Engineer: The target is a type II toxin-antitoxin system RatA family toxin: MDISRTALVPFSPDQMYRLVEDVNAYPEFLSWCTGATVLEQGETTQLASLDIAAAGIRKQFTTRNTLTPGRRLDMHLVDGPFRKLNGAWLFEALGDAGCKVTLTMSFETMGLFGGAFGRGFAHVADRLVADFTRRAEAVYR

The starting nanobody, numbered sequentially, is: QLQLVESGGGLVQAGGSMRLSCAASRNADLILMGWHRQAPGKQRELVAKILDDIAVYADSVKGRFTISRDNTKNTVYLQMNSLKVEDTAVYYCAAYDEDAEKKYWGQGTQVTVSS

Co-folded model of the target and the binder:
């Protein structure tokens, strides 16, 4: 399953990056996220665990994120109900203070409920850029 | 070749209102349209910007100014209410053309707020 979404926002790349990097805040505004934990935080790496609900199915997964502040955040699966999960957030400047936000994600689910959970997770992933845009409006306006 | 054309500036008394308009001279994929201003002896500063229906304002104008855009035309408006002498400046329209990857500026319109 491959997801690619792009949106243009009137917030800077740094503003949008900071929202995506702040994993502990995800349960505050993402309806599918019931919990979040930053297990390790470095300057260029982050180990984060998310509790998610998709298609009525609750799962937890952990990613190691590679951080390029204000420009990109890469996600690589460490543990969870996926055969594979990789993703990237890209933040590109539009002139002085705007941003082109791109999310790409590739994943395959596994287990007895893998099909239903996979379709639910795809729906969640497909909305992520819009959800973070809405968060940016609440935080930065 | 592409030009942004401002209108609506002039003289107004403090506490008054004024509406600025800015339109593109031709069709273009303009995004991130907005208004900047430059008072005498100061640097040009952002007043307001809009992308689709998301508007952002400078702190000094929040609650007094409203930016809006005609989504079918490359026209942006700035409604300025409760004007103060400190709002006196040349107001410049700006827009970003995504295809050209270029920012365009209007020629500016003078707004003068008298006490």
């Amino acid at each position: 399953m491959d997801i690619s979404r792009t949106a243009l926002v009137p917030f800077s790349p740094d503003q949008m990056y900071r929202l995506v990097e702040d994993v502990n805040a995800y349960p505050e505004f993402l309806s599918w996220c019931t919990g979040a934990t930053v297990l390790e935080q470095g300057e260029t790496t982050q180990l984060a665990s998310l509790d998610i609900a998709a298609a009525g199915i609750r799962k937890q997964f952990t990613t190691r994120n590679t951080l390029t502040p204000g420009r990109r955040l890469d996600m690589h699966l460490v543990d969870g109900p996926f055969r594979k999960l990789n993703g990237a957030w890209l933040f590109e400047a539009l002139g002085d203070a705007g941003c082109k936000v791109t999310l790409t994600m590739s994943f395959e689910t596994m287990g007895l409920f893998g099909g239903a959970f996979g379709r639910g997770f795809a729906h969640v992933a497909d909305r992520l850029v819009a959800d973070f845009t809405r968060r940016a409006e609440a935080v930065y306006r | 070749q592409l030009q942004l054309v401002e209108s609506g500036g002039g003289l107004v008394q403090a506490g008054g209102s004024m509406r600025l308009s800015c339109a593109a001279s031709r069709n273009a994929d303009l995004i991130l349209m907005g208004w900047h201003r430059q008072a005498p002896g100061k640097q040009r500063e952002l007043v307001a910007k809009i992308l689709d229906d998301i508007a952002v304002y400078a702190d000094s104008v929040k609650g007094r100014f409203t930016i809006s855009r005609d989504n079918t035309k490359n026209t942006v408006y700035l409604q300025m209410n409760s004007l103060k002498v400190e709002d006196t400046a040349v107001y410049y329209c700006a827009a970003y053309d995504e295809d050209a990857e270029k920012k365009y500026w209007g020629q500016g319109t003078q707004v003068t707020v008298s006490s």

Analyst: All structures and outcomes here come from a model's assessment of predicted interfaces, with nothing measured experimentally.

Engineer: The first trial is p.Val56Trp in the binder's CDR2, where valine rests against target Pro10 and Phe11. What happens?

Analyst: It is predicted to be deleterious. The complex cannot be modelled reliably, perhaps because tryptophan is too bulky for this spot.

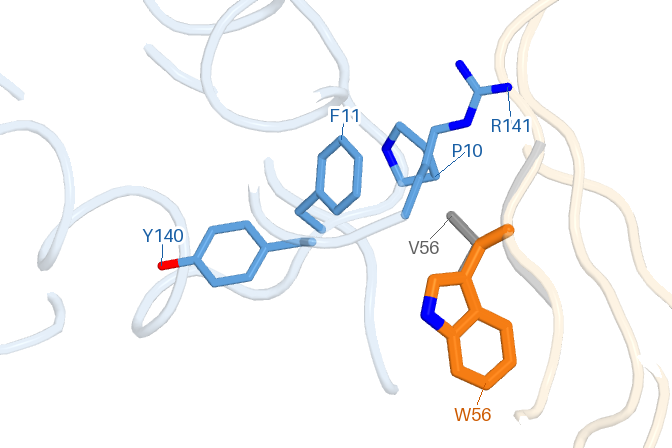
p.Val56Trp laid onto the earlier pose, with the old side chain gray, the new one orange, and target residues, including Pro10 and Phe11, blue. The close-ups each come from a single predicted structure, whose polar contacts are dashed; the discussion ignores those that don't recur across predictions.

Engineer: Nearby, binder Ile54 touches target Pro10, Phe11 and Glu137. How does p.Ile54Leu fare?

Analyst: It gives a poorer predicted binder, with no dependable placement on the target. Leucine has the same size and similar hydrophobicity, so branching may matter here.

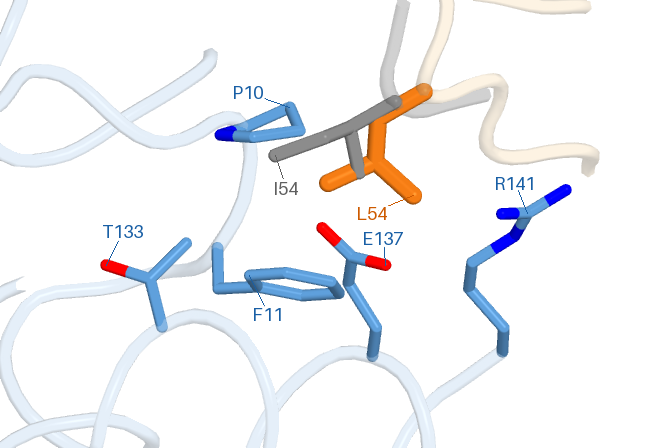
p.Ile54Leu beside target Pro10, Phe11 and Glu137.

Engineer: In CDR3, Lys103 forms a salt bridge with target Asp96. What about p.Lys103Gln?

Analyst: That is expected to enhance affinity greatly, and the variant becomes the working design. Glutamine lies against target Gly95 and hydrogen-bonds to the Asp96 backbone. A neutral amide may fit this loop more closely than a charged group that is costly to strip of water.

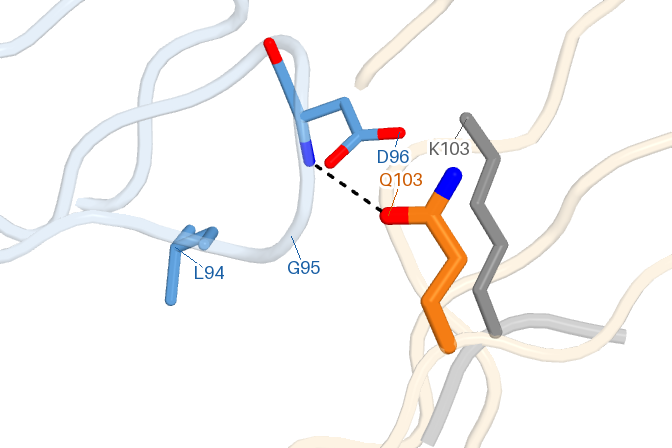
p.Lys103Gln beside target Leu94, Gly95 and Asp96.

Engineer: What does p.Leu51Arg do? This CDR2 leucine covers target Leu8, Val9 and Pro10.

Analyst: It is predicted to diminish binding sharply. No convincing complex emerges, probably because a long, charged side chain is ill suited to this nonpolar patch.

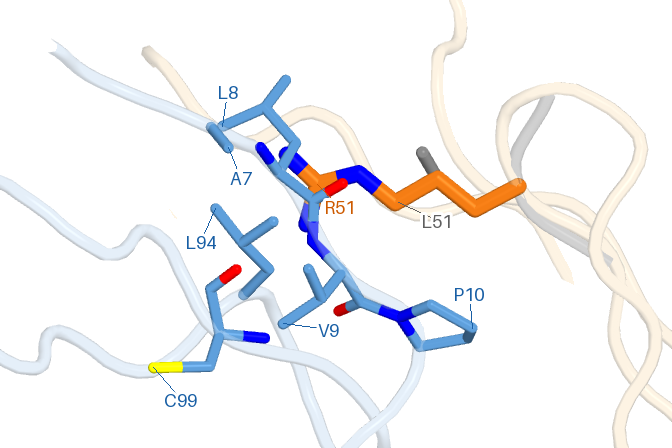
p.Leu51Arg laid onto the earlier pose, near target Leu8, Val9 and Pro10.

Engineer: And p.Val56Ala, at the binder's contact with target Pro10 and Phe11?

Analyst: It is inferior by the score. Alanine only grazes those residues. Binder Lys62 gains a hydrogen bond to the target's Arg141 backbone, but that apparently cannot replace the lost packing.

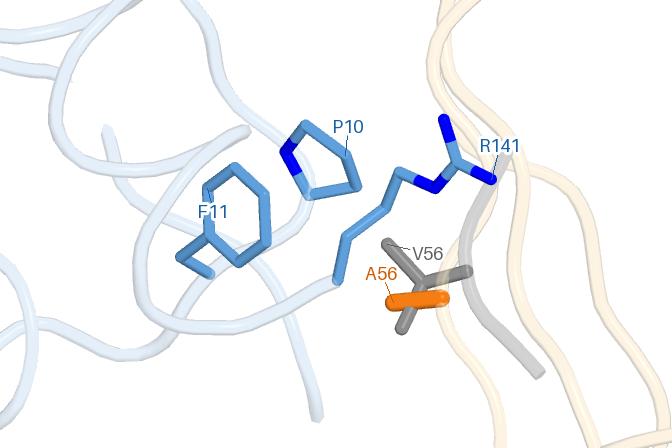
p.Val56Ala beside target Pro10, Phe11 and Arg141.

Engineer: In CDR1, Ile31 leans on target Leu8. How does p.Ile31Val compare?

Analyst: It is predicted to be beneficial and is carried forward. Valine still meets target Leu8, so the contacts don't explain the gain, though the smaller side chain might fit more easily.

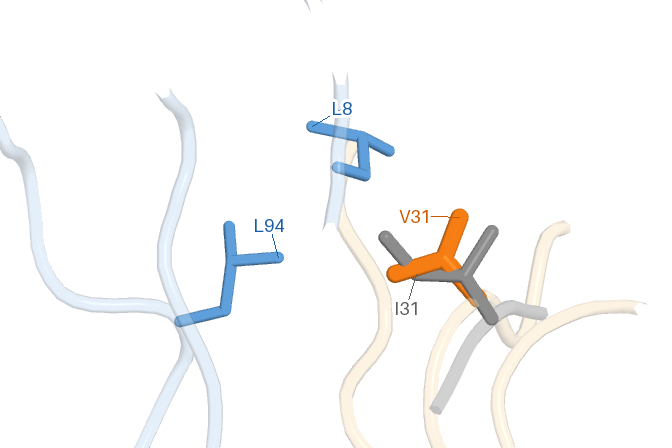
p.Ile31Val beside target Leu8 and Leu94.

Engineer: Its neighbor, binder Leu32, contacts target Pro10 and Ala97. What follows from p.Leu32Lys?

Analyst: The result is a far poorer predicted binder, whose position on the target is uncertain. Burying a charge against those nonpolar residues is the likely cost.

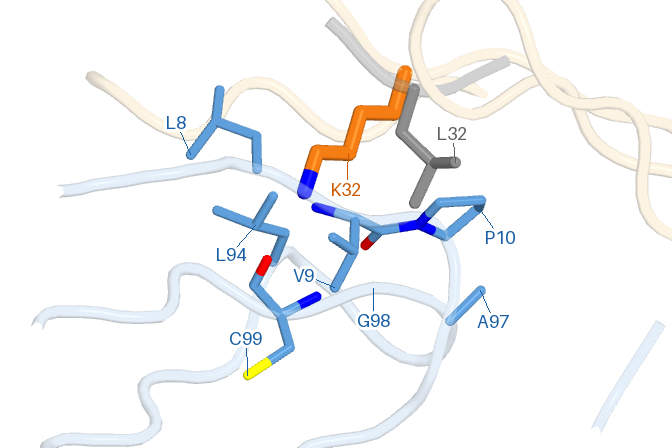
p.Leu32Lys laid onto the earlier pose, near target Pro10 and Ala97.

Engineer: Glu98 in CDR3 makes a salt bridge to target Lys100. What about p.Glu98Tyr?

Analyst: This mutation is predicted to boost binding and joins the working design. Tyrosine hydrogen-bonds to target Lys100 while lying against Leu8, Leu94 and that lysine. The added packing seems to outweigh losing both the salt bridge and a hydrogen bond from binder Gln103 to target Asp96.

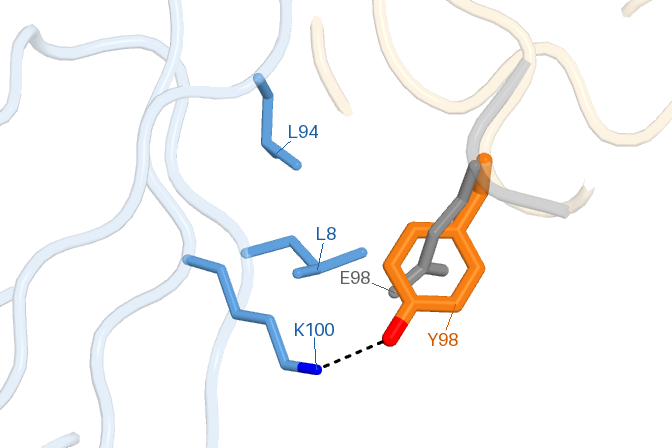
p.Glu98Tyr beside target Leu8, Leu94 and Lys100.

Engineer: Ala55 in CDR2 has no consistent target contact in the working design. Does p.Ala55Thr change anything?

Analyst: It is predicted to be neutral, so alanine stays. Threonine's backbone hydrogen-bonds to target Arg141, but alanine makes that bond in the starting design too, suggesting that the new side chain adds little.

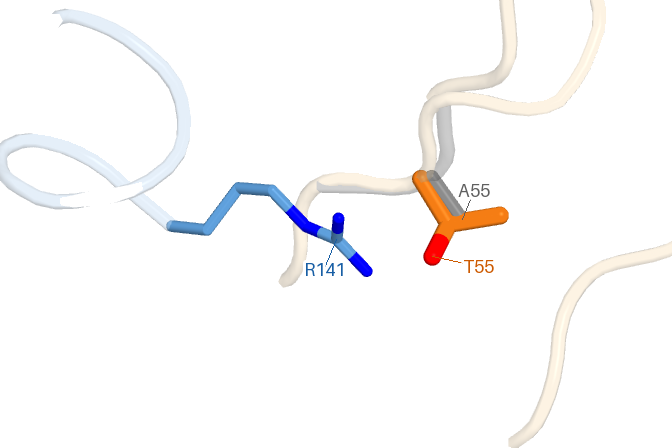
p.Ala55Thr beside target Arg141.

Engineer: Asp29 in CDR1 also lacks a stable contact with the target. How does p.Asp29Asn do?

Analyst: It is superior by the score and is kept. Asparagine makes no lasting contact either, although binder Gln103 regains its hydrogen bond to target Asp96. Removing the charge may help indirectly, but the local contacts offer no explanation.

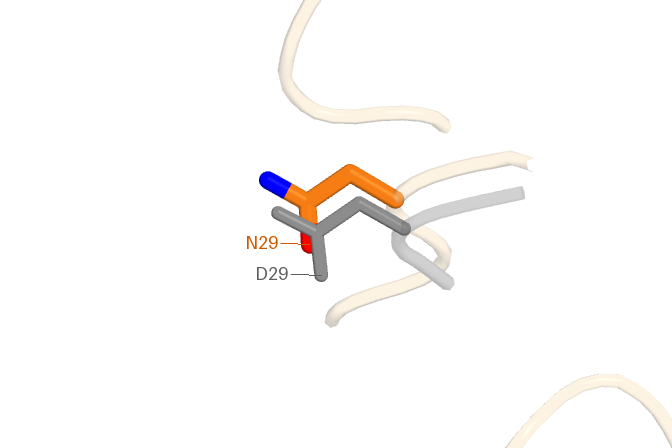
p.Asp29Asn, with no target residue close enough to be drawn.

Engineer: What if p.Val56Ser replaces the binder valine that meets target Pro10 and Phe11?

Analyst: That is expected to reduce affinity. Serine merely brushes target Pro10, Phe11 and Tyr140. Together with alanine and tryptophan, it suggests that this position needs a nonpolar side chain of moderate size.

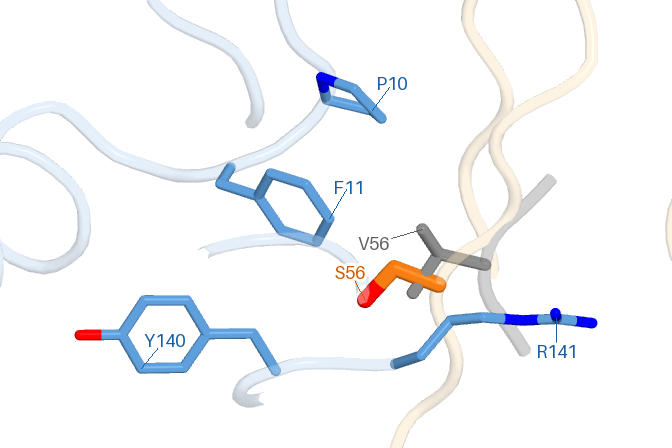
p.Val56Ser beside target Pro10, Phe11 and Tyr140.

Engineer: Binder Ile54 now sits against target Pro10 and Glu137. What is the effect of p.Ile54His?

Analyst: The mutation is predicted to be deleterious. Histidine keeps the contact with target Pro10 and hydrogen-bonds to Glu137. As with leucine, losing isoleucine's shape may be the cost, and the polar bond does not appear to repay it.

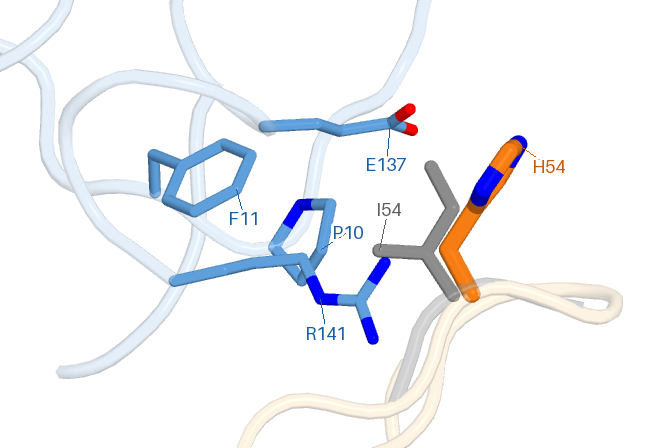
p.Ile54His beside target Pro10, Phe11 and Glu137.

Engineer: Lys49 in CDR2 touches target Pro10 and hydrogen-bonds to the target backbone at Pro10 and Ala97. And p.Lys49Phe?

Analyst: It is predicted to diminish binding. Phenylalanine rests on target Ala97 but cannot donate those hydrogen bonds. Their loss probably outweighs a new one between binder His36 and target Asp96.

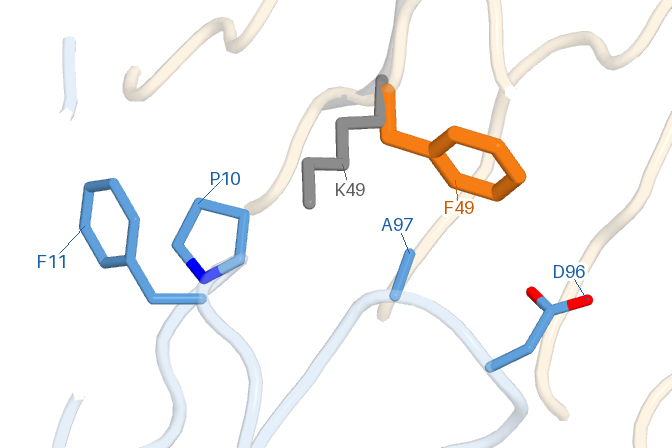
p.Lys49Phe beside target Pro10, Asp96 and Ala97.

Engineer: Binder Tyr98 spans target Leu8, Leu94 and Lys100, hydrogen-bonding to the lysine. How does p.Tyr98Gly rank?

Analyst: By the score, it is inferior. Glycine has no persistent contact with the target, which supports the idea that the tyrosine side chain contributes directly.

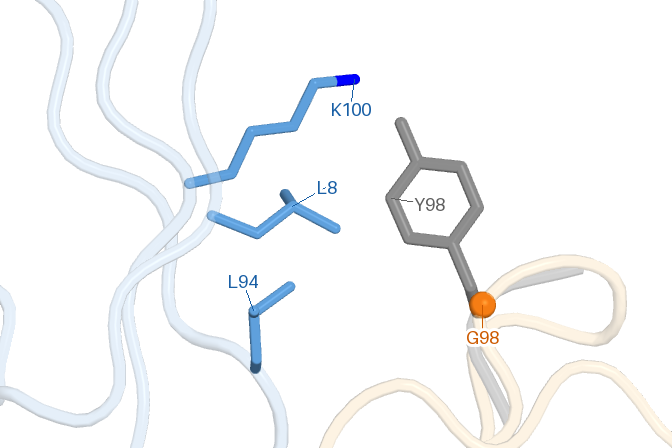
p.Tyr98Gly beside target Leu8, Leu94 and Lys100.

Engineer: Binder Gln103 lies on target Gly95 and hydrogen-bonds to both the backbone and side chain of Asp96. What does p.Gln103Tyr give?

Analyst: A poorer predicted binder. Tyrosine still touches target Gly95 but loses the bonds to Asp96, presumably because its hydroxyl cannot reproduce the amide's geometry.

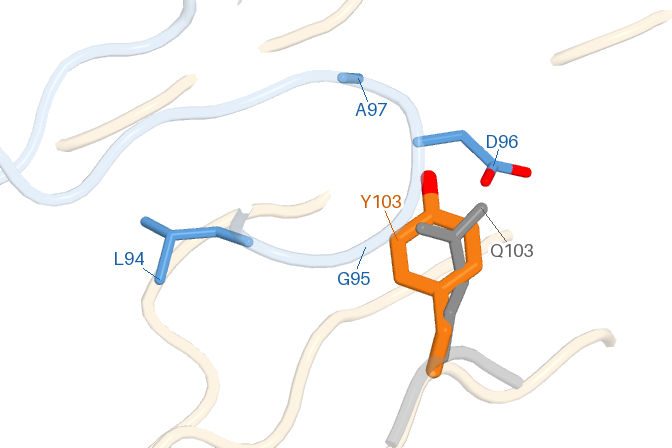
p.Gln103Tyr beside target Gly95 and Asp96.

Engineer: What about p.Tyr98Asp, replacing the binder's ring against target Leu8, Leu94 and Lys100 with an acid?

Analyst: The swap is expected to reduce affinity. Aspartate forms a salt bridge with target Lys100 but gives up the leucine contacts. As with glutamate, charge pairing seems worth less here than covering nonpolar surface.

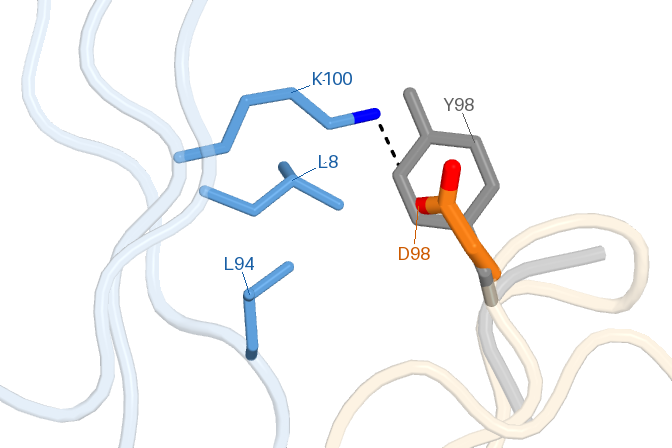
p.Tyr98Asp beside target Leu8, Leu94 and Lys100.

Engineer: Also in CDR3, Tyr96 presses against target Leu94 and Gly95. How does p.Tyr96Leu fare?

Analyst: It is predicted to be strongly deleterious. Leucine reaches the same residues, but binder Gln103 loses its packing against target Gly95. The flat ring may both cover this surface better and help position the glutamine.

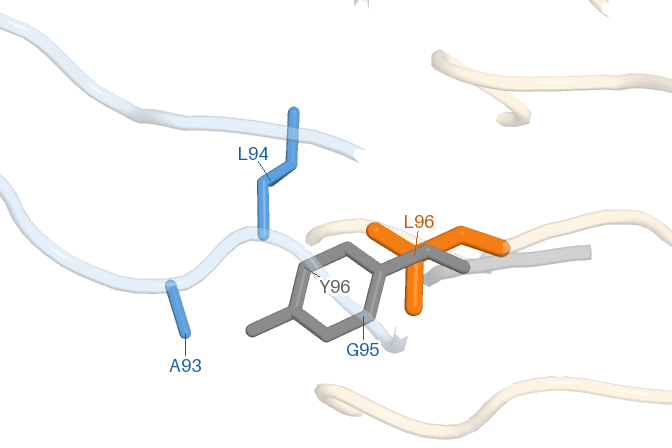
p.Tyr96Leu beside target Ala93, Leu94 and Gly95.

Engineer: And p.Tyr96Lys, at that same contact with target Leu94 and Gly95?

Analyst: It is far inferior by the score, and no trustworthy arrangement of the complex results. Like leucine, lysine lacks the aromatic face this site seems to favor, and its charge may be hard to bury.

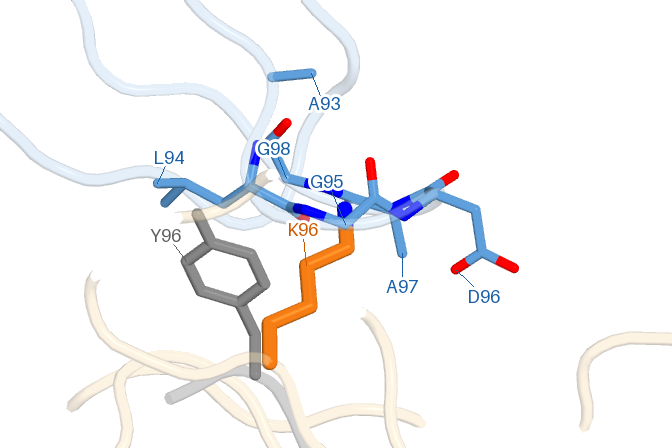
p.Tyr96Lys laid onto the earlier pose, near target Leu94, Gly95 and Asp96.

Engineer: Which design ranks highest overall?

Analyst: The one carrying p.Lys103Gln, p.Ile31Val, p.Glu98Tyr and p.Asp29Asn. It is a far better predicted binder than the start, with a confidently modelled interface.

Its sequence is: QLQLVESGGGLVQAGGSMRLSCAASRNANLVLMGWHRQAPGKQRELVAKILDDIAVYADSVKGRFTISRDNTKNTVYLQMNSLKVEDTAVYYCAAYDYDAEKQYWGQGTQVTVSS

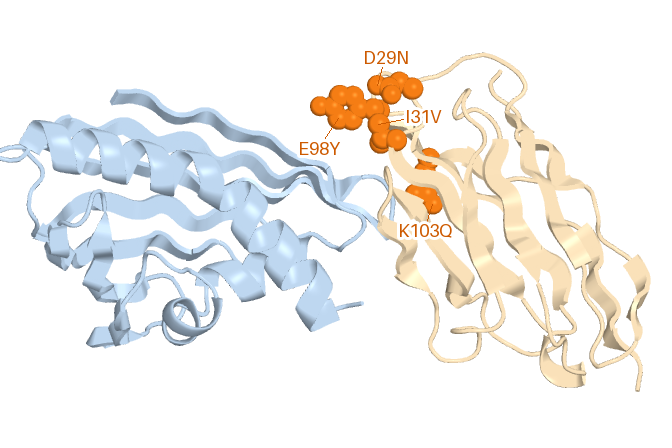
The whole final complex, with the target pale blue, the binder pale orange, and side chains that differ from the start as orange spheres.

Engineer: What does this target want from a binder?

Analyst: The predictions favor closely fitted nonpolar side chains over the target's Leu8 to Phe11 stretch, supplied by binder Val31, Leu32, Leu51, Ile54 and Val56. Shape appears to count, since valine outranks isoleucine at 31 and isoleucine outranks leucine at 54. Beside them, binder Lys49 supplies a hydrogen-bond donor for the target backbone at Pro10 and Ala97.

In CDR3, they favor an aromatic ring at 96 over target Leu94 and Gly95, a tyrosine at 98 spanning target Leu8, Leu94 and Lys100, and a glutamine at 103 bonding to target Asp96. At both 98 and 103, these uncharged binder residues outrank ones that form salt bridges. Outside the direct contacts, asparagine is preferred to aspartate at binder position 29, while 55 contacts the target through its backbone and accepts alanine or threonine.

The predictions argue most strongly against positive charge at binder positions 32 and 51 and against losing the ring at 96. They also disfavor very small or bulky residues at 56, glycine or acids at 98, and aromatic replacements at 49 or 103 that sacrifice hydrogen bonds to the target backbone.